# Shaping a nanobody against holo-[acyl-carrier-protein] synthase

The target is holo-[acyl-carrier-protein] synthase from Vibrio cholerae serotype O1, an enzyme that attaches the phosphopantetheine arm to acyl carrier protein. The site of interest is a patch of helices and loops in the first half of its chain.

Target sequence: MIVGLGTDIAEIERVEKALARSGENFARRILTDSELEQFHASKQQGRFLAKRFAAKEAASKALGTGIAQGVTFHDFTISHDKLGKPLLILSGQAAELASQLQVENIHLSISDERHYAMATVILERR

Starting nanobody: QVQLVESGGALVQPGGSLRLSCAASGFSLSKFGGRWYRQAPGKEREWVAGMLPGSKFASYEDSVKGRFTISRDDARNTVYLQMNSLKPEDTAVYYCNVESGTNYWGQGTQVTVSS

Co-folded model of the target and the binder:
């Protein structure tokens, strides 16, 4: 049973501009410490960050709050399985809300094109 | 020890050009990028231009777009600011800045645009 759905689109150039202006401070607002290590190793930092931003915005919309009401970007961590499939890990207030919704499965899909990154999140319970 | 050293500031006439340099030591600009700020007398320090690490993407404050160009030489660990069509309003101390856990600033180089 689907209990949440969120989608978000991020313009890569807007993220690149913010990074050029604010540097690592901007990235740290969005990324967890483990994700920040991957960010520094990426050859396309703007695209990397746009995908994570879109994924976390989509996840927060699926919870019904957006990045608000105690839900922060750091409540979400994107990892990958052996095949490279993105996985979404919740903590903090986001995890609390997901528990209240009885979420058992989280589905995350990320796509990008030359100018945009997009993410969709589905929250599922029994 | 992390150091940033700006150079190239001078007195120029309106419409003139200057190239500022910022030589970095103790860290890599290719990993952290580089930014230019300026501070006019009696004003707060303002961002002028910035460049992403590992790419050629650059962004500029609106009043300098089309006149200023930021660039980077990774082999020399140096970031540049090419300033063309200079105006009296561009008069300021120009600072190089990078962030790697902490903000690092140079001592600044004075640019004066006057007749």
């Amino acid at each position: 049973m689907i209990v949440g759905l969120g989608t978000d689109i991020a313009e890569i150039e807007r993220v690149e501009k913010a990074l050029a202006r604010s540097g690592e401070n901007f990235a740290r607002r969005i990324l967890t410490d483990s994700e920040l290590e991957q960010f520094h190793a990426s050859k396309q930092q703007g695209r990397f960050l746009a995908k994570r931003f879109a994924a976390k915005e989509a996840a927060s919309k699926a919870l019904g709050t957006g990045i608000a009401q105690g839900v922060t970007f750091h409540d979400f961590t994107i990892s990958h399985d052996k095949l490279g499939k993105p996985l979404l890990i919740l903590s903090g207030q986001a995890a609390e809300l997901a528990s209240q919704l009885q979420v058992e499965n989280i589905h995350l899909s990320i796509s990008d094109e030359r100018h945009y990154a997009m993410a969709t999140v589905i929250l599922e319970r029994r | 020890q992390v150091q940033l050293v700006e150079s190239g500031g001078a007195l120029v006439q309106p419409g003139g050009s200057l190239r500022l340099s910022c030589a970095a030591s103790g860290f890599s600009l290719s990993k952290f990028g580089g930014r230019w700020y300026r501070q006019a007398p009696g004003k707060e320090r303002e961002w002028v231009a910035g460049m992403l690490p590992g790419s050629k993407f650059a962004s500029y404050e609106d009043s300098v777009k089309g006149r200023f160009t930021i660039s980077r030489d990774d082999a020399r660990n140096t970031v540049y600011l090419q300033m063309n069509s200079l105006k009296p309003e561009d008069t300021a101390v120009y600072y190089c800045n990078v962030e790697s856990g902490t903000n690092y600033w140079g001592q600044g180089t004075q640019v004066t645009v006057s007749s």

The site spans target residues E16 to E24 and H40 to G46. Numbering is sequential along each chain and follows no antibody scheme. Every structure and binding effect described here is computed, not measured.

Each mutant is made from, and compared with, the best design so far, called the parent sequence. Swaps always name nanobody residues.

## 1. R35L

Leucine replaces the charged R35 in CDR1. The starting nanobody has no reliable docked position, so R35 has no known partner. For the R35L variant, the predicted affinity declines. The mutant also fails to settle on the target, leaving no contacts to explain the drop. The parent keeps R35.

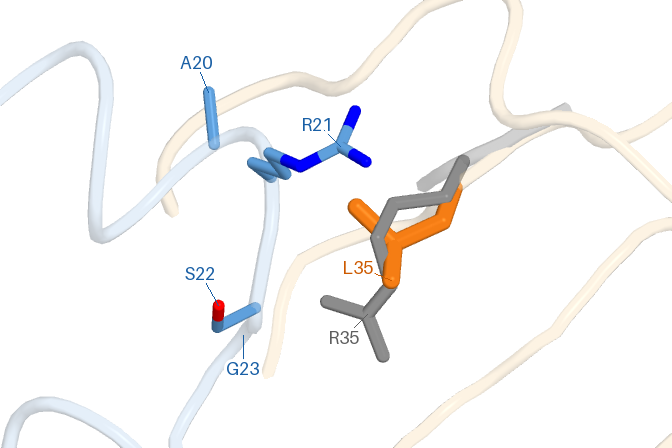
R35L beside target A20, R21, S22 and G23, with the old side chain gray, the new one orange and target residues blue. Dashes in these pictures mark polar contacts in a single prediction; the discussion ignores those that don't recur across predictions.

## 2. E99Y

In CDR3, an aromatic ring replaces the acid E99, whose partners are likewise unknown. For binding to the target, E99Y is predicted to be detrimental. The docking remains uncertain and offers no explanation. E99 stays.

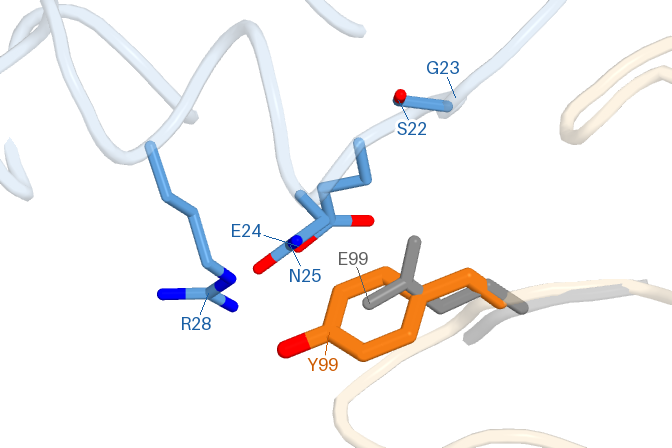
E99Y with target S22, G23, E24, N25 and R28.

## 3. G54A

This swap adds a methyl group to G54 in CDR2, which has no assignable contacts. In the modelled complex, G54A is an affinity-enhancing change. A credible binding position emerges, with A54 against target K43. The methyl probably meets the hydrocarbon part of the lysine, and it may also restrain a flexible loop. This mutant becomes the parent sequence.

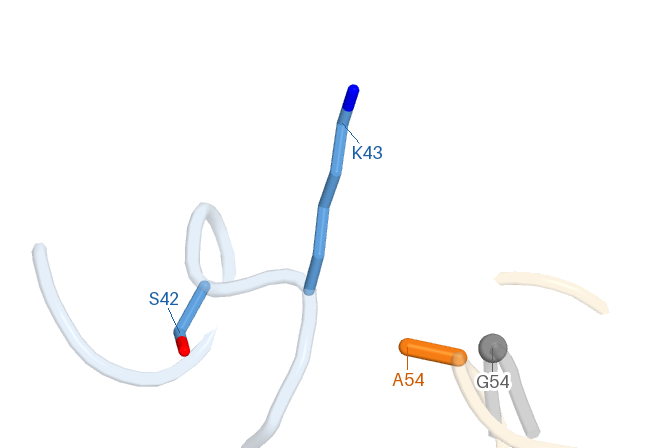
G54A with target S42 and K43.

## 4. A54S

A hydroxyl is added to A54, which rests on target K43. It would seem that A54S leaves predicted affinity about where it was. S54 lies against target Q45 and hydrogen-bonds to it, but nanobody P53 loses its packing on Q45, and nanobody E99 its packing on target E24. Gains and losses plausibly cancel, and the parent retains A54.

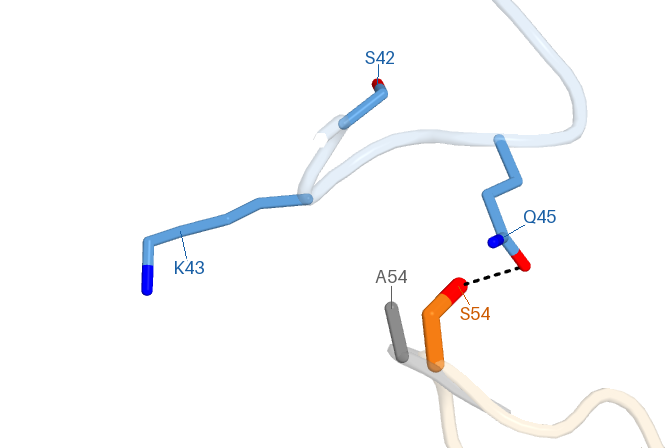
A54S with target S42, K43 and Q45.

## 5. F57V

F57 in CDR2 spreads across target E13, E16 and K17, and the swap shortens it to valine. For the F57V variant, the computed affinity improves. V57 touches only E16. Elsewhere, nanobody W47 packs on target K17, nanobody D62 forms a salt bridge with that lysine, and nanobody Y37 hydrogen-bonds to the backbone of target R21. Removing the ring may let the framework reach K17, so a smaller side chain can enlarge an interface. F57V is carried forward.

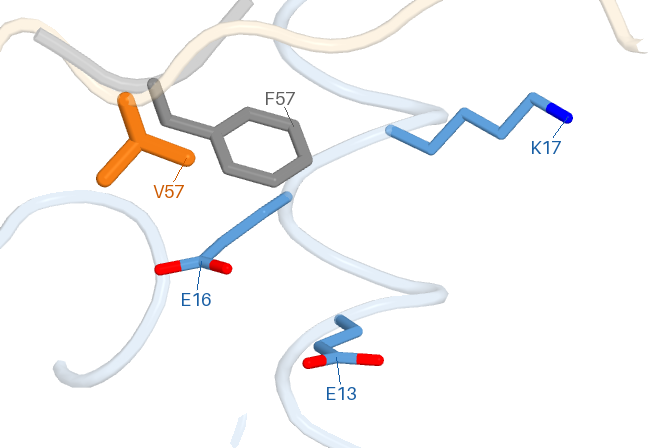
F57V with target E13, E16 and K17.

## 6. G33I

Isoleucine replaces G33, a CDR1 residue with no consistent target contact. For binding, G33I is predicted to be strongly beneficial. I33 sits on target A20 and G23, small residues that probably leave room for a branched hydrophobic group.

The neighbors adjust too. Nanobody R35 gains a hydrogen bond to the A20 backbone, E99 packs on target G23, and the backbone of nanobody G101 bonds to target E24. Packing by R35 and the hydrogen bond from Y37, both to target R21, are lost. G33I joins the parent sequence.

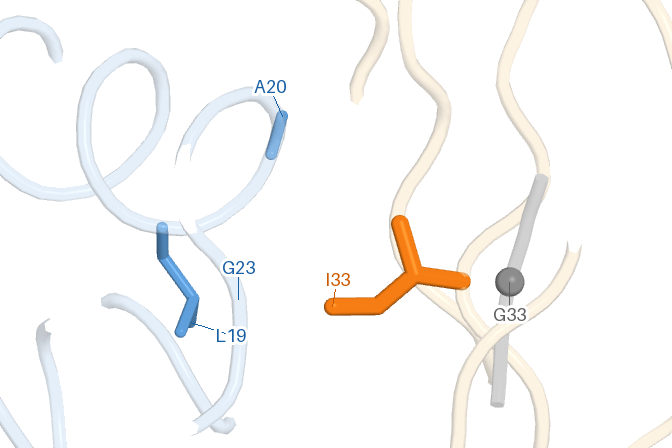
G33I with target L19, A20 and G23.

## 7. S100R

S100 in CDR3 only grazes target E24 and is exchanged for arginine. In the modelled complex, S100R is an essentially affinity-neutral change. R100 finds no lasting partner despite the nearby acid. Nanobody W47 gains packing on target A20, while G101 loses its bond to E24. Opposite charges in the same neighborhood need not pair. The parent is unchanged.

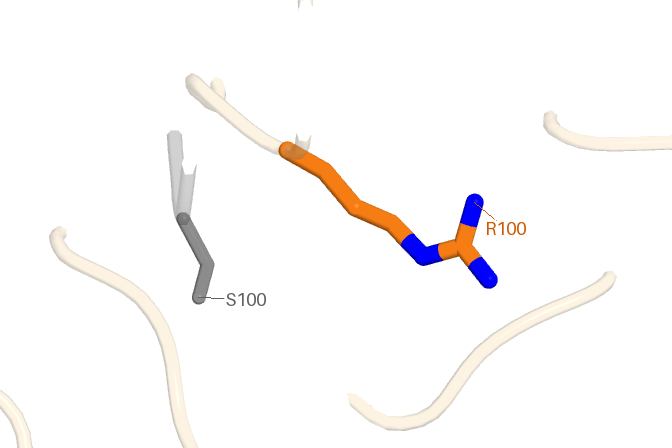
S100R, with the old nanobody overlaid on the new pose and no target residue near enough to draw.

## 8. S55Q

S55 in CDR2 lies against target Q44, and glutamine lengthens this polar side chain. It would seem that S55Q leaves predicted affinity much lower. Q55 still meets Q44, and the bond from nanobody G101 to target E24 disappears. That bond was also lost in the neutral S100R mutant, so the contacts do not account for so large a drop. S55 is retained.

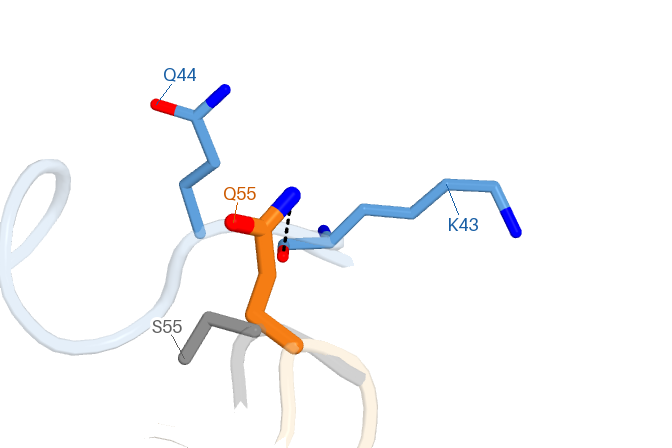
S55Q with target K43 and Q44.

## 9. A54Y/S100R/N103E

Three swaps arrive together. A54 packs on target K43, S100 brushes target E24, and N103 in CDR3 has no regular partner. For this variant, the predicted affinity improves. Y54 keeps the K43 contact, R100 lightly touches target E24 and H40, and E103 makes no persistent contact.

A tyrosine ring can cover more of a lysine than a methyl can, and S100R alone was neutral. Still, neither A54Y nor N103E is isolated here, so the credit belongs to the combination. All three enter the parent sequence.

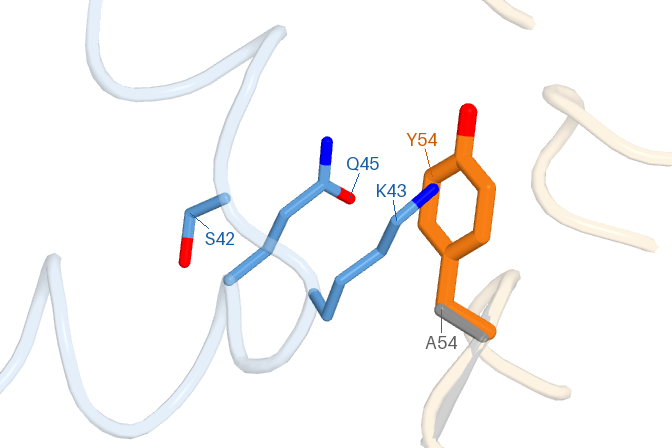
A54Y with target S42, K43 and Q45.

## 10. P53F

Phenylalanine replaces P53 in CDR2, which just reaches target Q45. For binding, P53F is predicted to be severely detrimental. F53 finds no stable contact. Nanobody I33 and R35 lose their hold on target A20, and W47 leaves target K17. New contacts with target S22, H40 and Q44 apparently fail to compensate. Proline may matter chiefly by shaping the loop, and the parent keeps it.

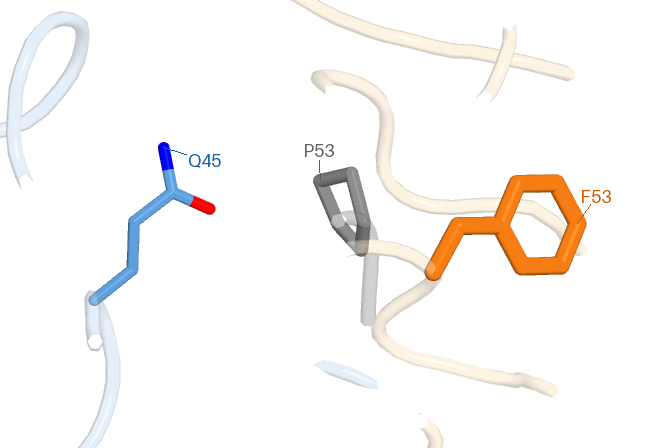
P53F with target Q45.

## 11. V57L

V57, resting on target E16, is extended to leucine. In the modelled complex, V57L is an affinity-reducing change. L57 reaches target E13, E16 and K17, as phenylalanine did. Nanobody S55 gains a hydrogen bond to E16 and R35 one to the backbone of target S22, but the I33 and R35 contacts with A20 go, as does W47 packing on K17. Both larger residues tried here thus seem to crowd W47 away from the lysine. V57 stays.

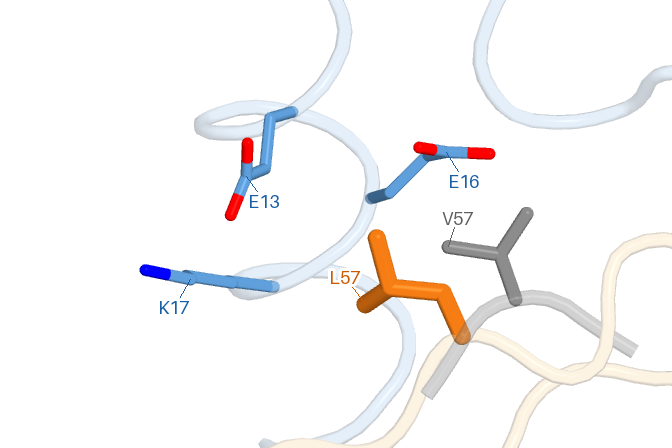
V57L with target E13, E16 and K17.

## 12. G50H

G50 in CDR2, in faint contact with target A20, receives a histidine ring. It would seem that G50H leaves predicted affinity far lower. The mutant no longer docks convincingly. Glycine probably allows a close approach to the target helix, which a ring would obstruct. The swap is discarded.

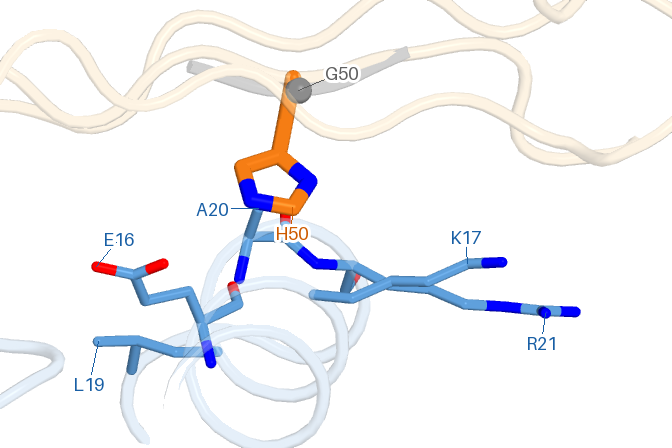
The G50H mutant overlaid on the earlier design's pose, with target E16, K17, L19, A20 and R21.

## 13. S59E

S59 in CDR2 packs on target K17, and the swap places an acid there. For the S59E variant, the computed affinity declines. E59 touches K17 without forming a salt bridge. Nanobody W47 loses its K17 contact, and I33 and R35 lose theirs with target A20. The longer side chain may disturb a lysine already paired with nanobody D62. The parent keeps S59.

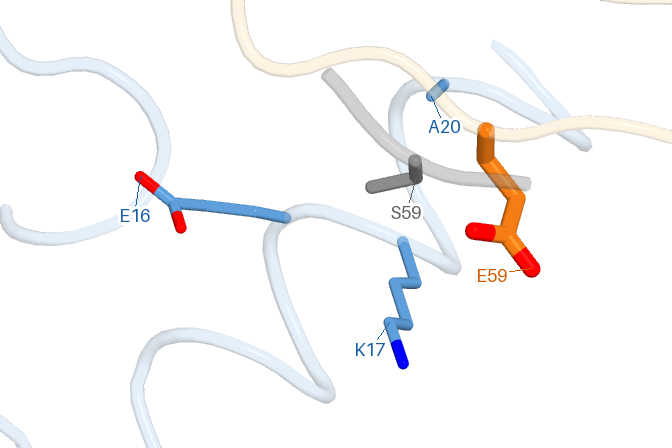
S59E with target E16, K17 and A20.

## 14. R35L

The leucine swap returns in a parent where R35 hydrogen-bonds to the backbone of target A20 and R21. For binding, R35L is predicted to be strongly detrimental. L35 only skims target A20, R21 and G23. Nanobody K31, F32 and W47 find new contacts, but I33 leaves A20, and W47 and S59 leave target K17. A leucine side chain cannot donate hydrogen bonds, which probably removes an anchor for the whole interface. R35 remains.

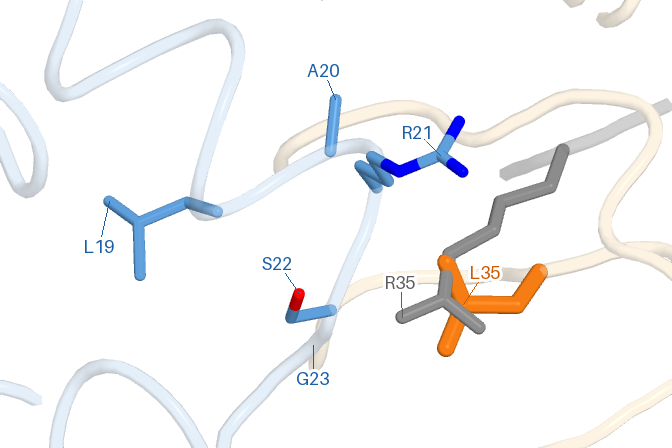
R35L with target L19, A20, R21, S22 and G23.

## 15. M51L/L52H/Y54M

These swaps all fall in CDR2. M51 grazes target A20, L52 packs on target E16, L19 and A20, and Y54 lies on target K43. In the model, the combination is a sharply affinity-reducing change. No dependable binding position survives. A polar ring in place of the well-packed L52 is a plausible cause, but the three effects cannot be separated. None is adopted.

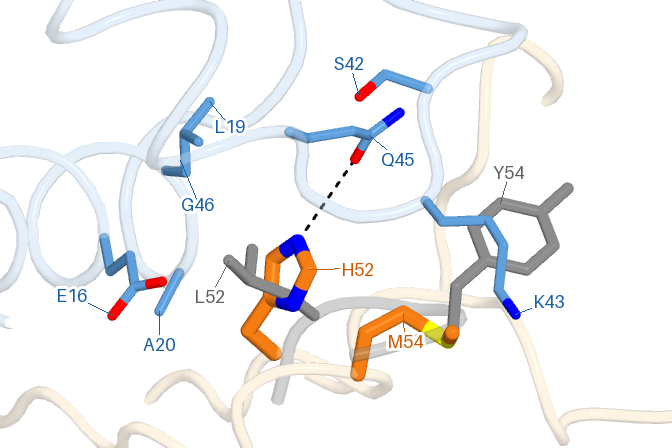
L52H and Y54M with target E16, L19, A20, S42, K43, Q45 and G46.

## 16. Y54E

Glutamate replaces Y54, which lies against target K43. It would seem that Y54E leaves predicted affinity lower. E54 still packs on K43 but makes no salt bridge. Nanobody S55, V57 and R100 gain contacts, while I33 leaves target G23 and R35 loses its bonds to the A20 and R21 backbone. The ring may seat the loop better than an acid does. Y54 is kept.

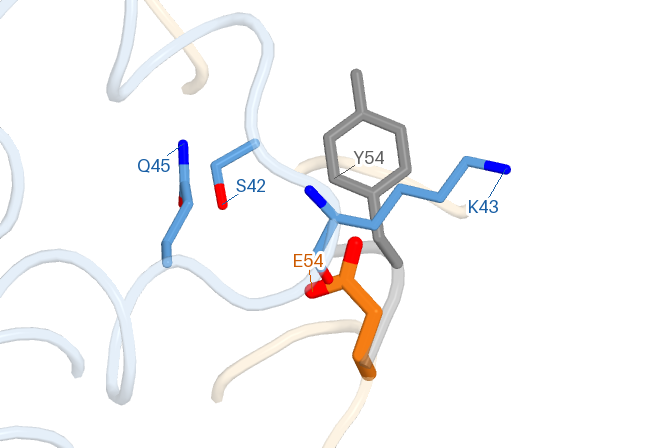
Y54E with target S42, K43 and Q45.

## The resulting design

The best design is mutant 9, which differs from the start by G33I/G54Y/F57V/S100R/N103E. It has a confidently modelled interface and is predicted to bind far better than the starting nanobody.

Final sequence: QVQLVESGGALVQPGGSLRLSCAASGFSLSKFIGRWYRQAPGKEREWVAGMLPYSKVASYEDSVKGRFTISRDDARNTVYLQMNSLKPEDTAVYYCNVERGTEYWGQGTQVTVSS

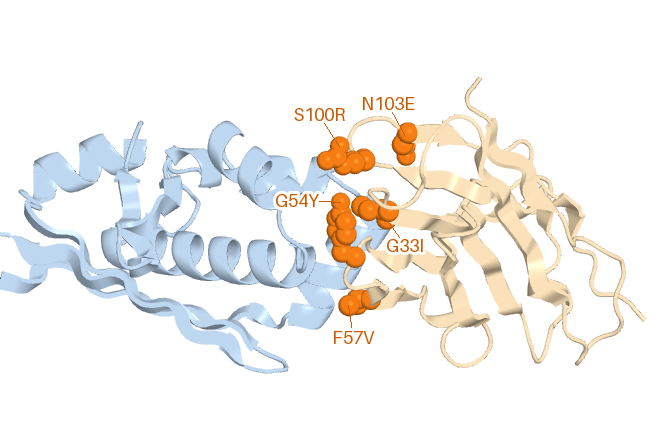
The whole final complex, with the target pale blue, the nanobody pale orange and side chains that differ from the start as orange spheres.

## What the target asks of a binder

The predictions favor hydrophobic cover around target L19 and A20, supplied by nanobody I33 and L52, with R35 donating hydrogen bonds to the target backbone at A20 and R21. Target K17 is a second anchor, held by packing from nanobody W47 and S59, a backbone hydrogen bond from Y60 and a salt bridge from D62. At the edges, nanobody Y54 rests on target K43, while E99 and G101 hydrogen-bond to target E24, although E99 brings a like charge close to it.

The predictions also favor compact residues in much of CDR2: G50, P53, S55 and V57. They disfavor added bulk at those positions, loss of the arginine at 35, and acids at 54 or 59, even though each faces a target lysine. New contacts at the edge do not appear to repay the loss of those at target A20 and K17.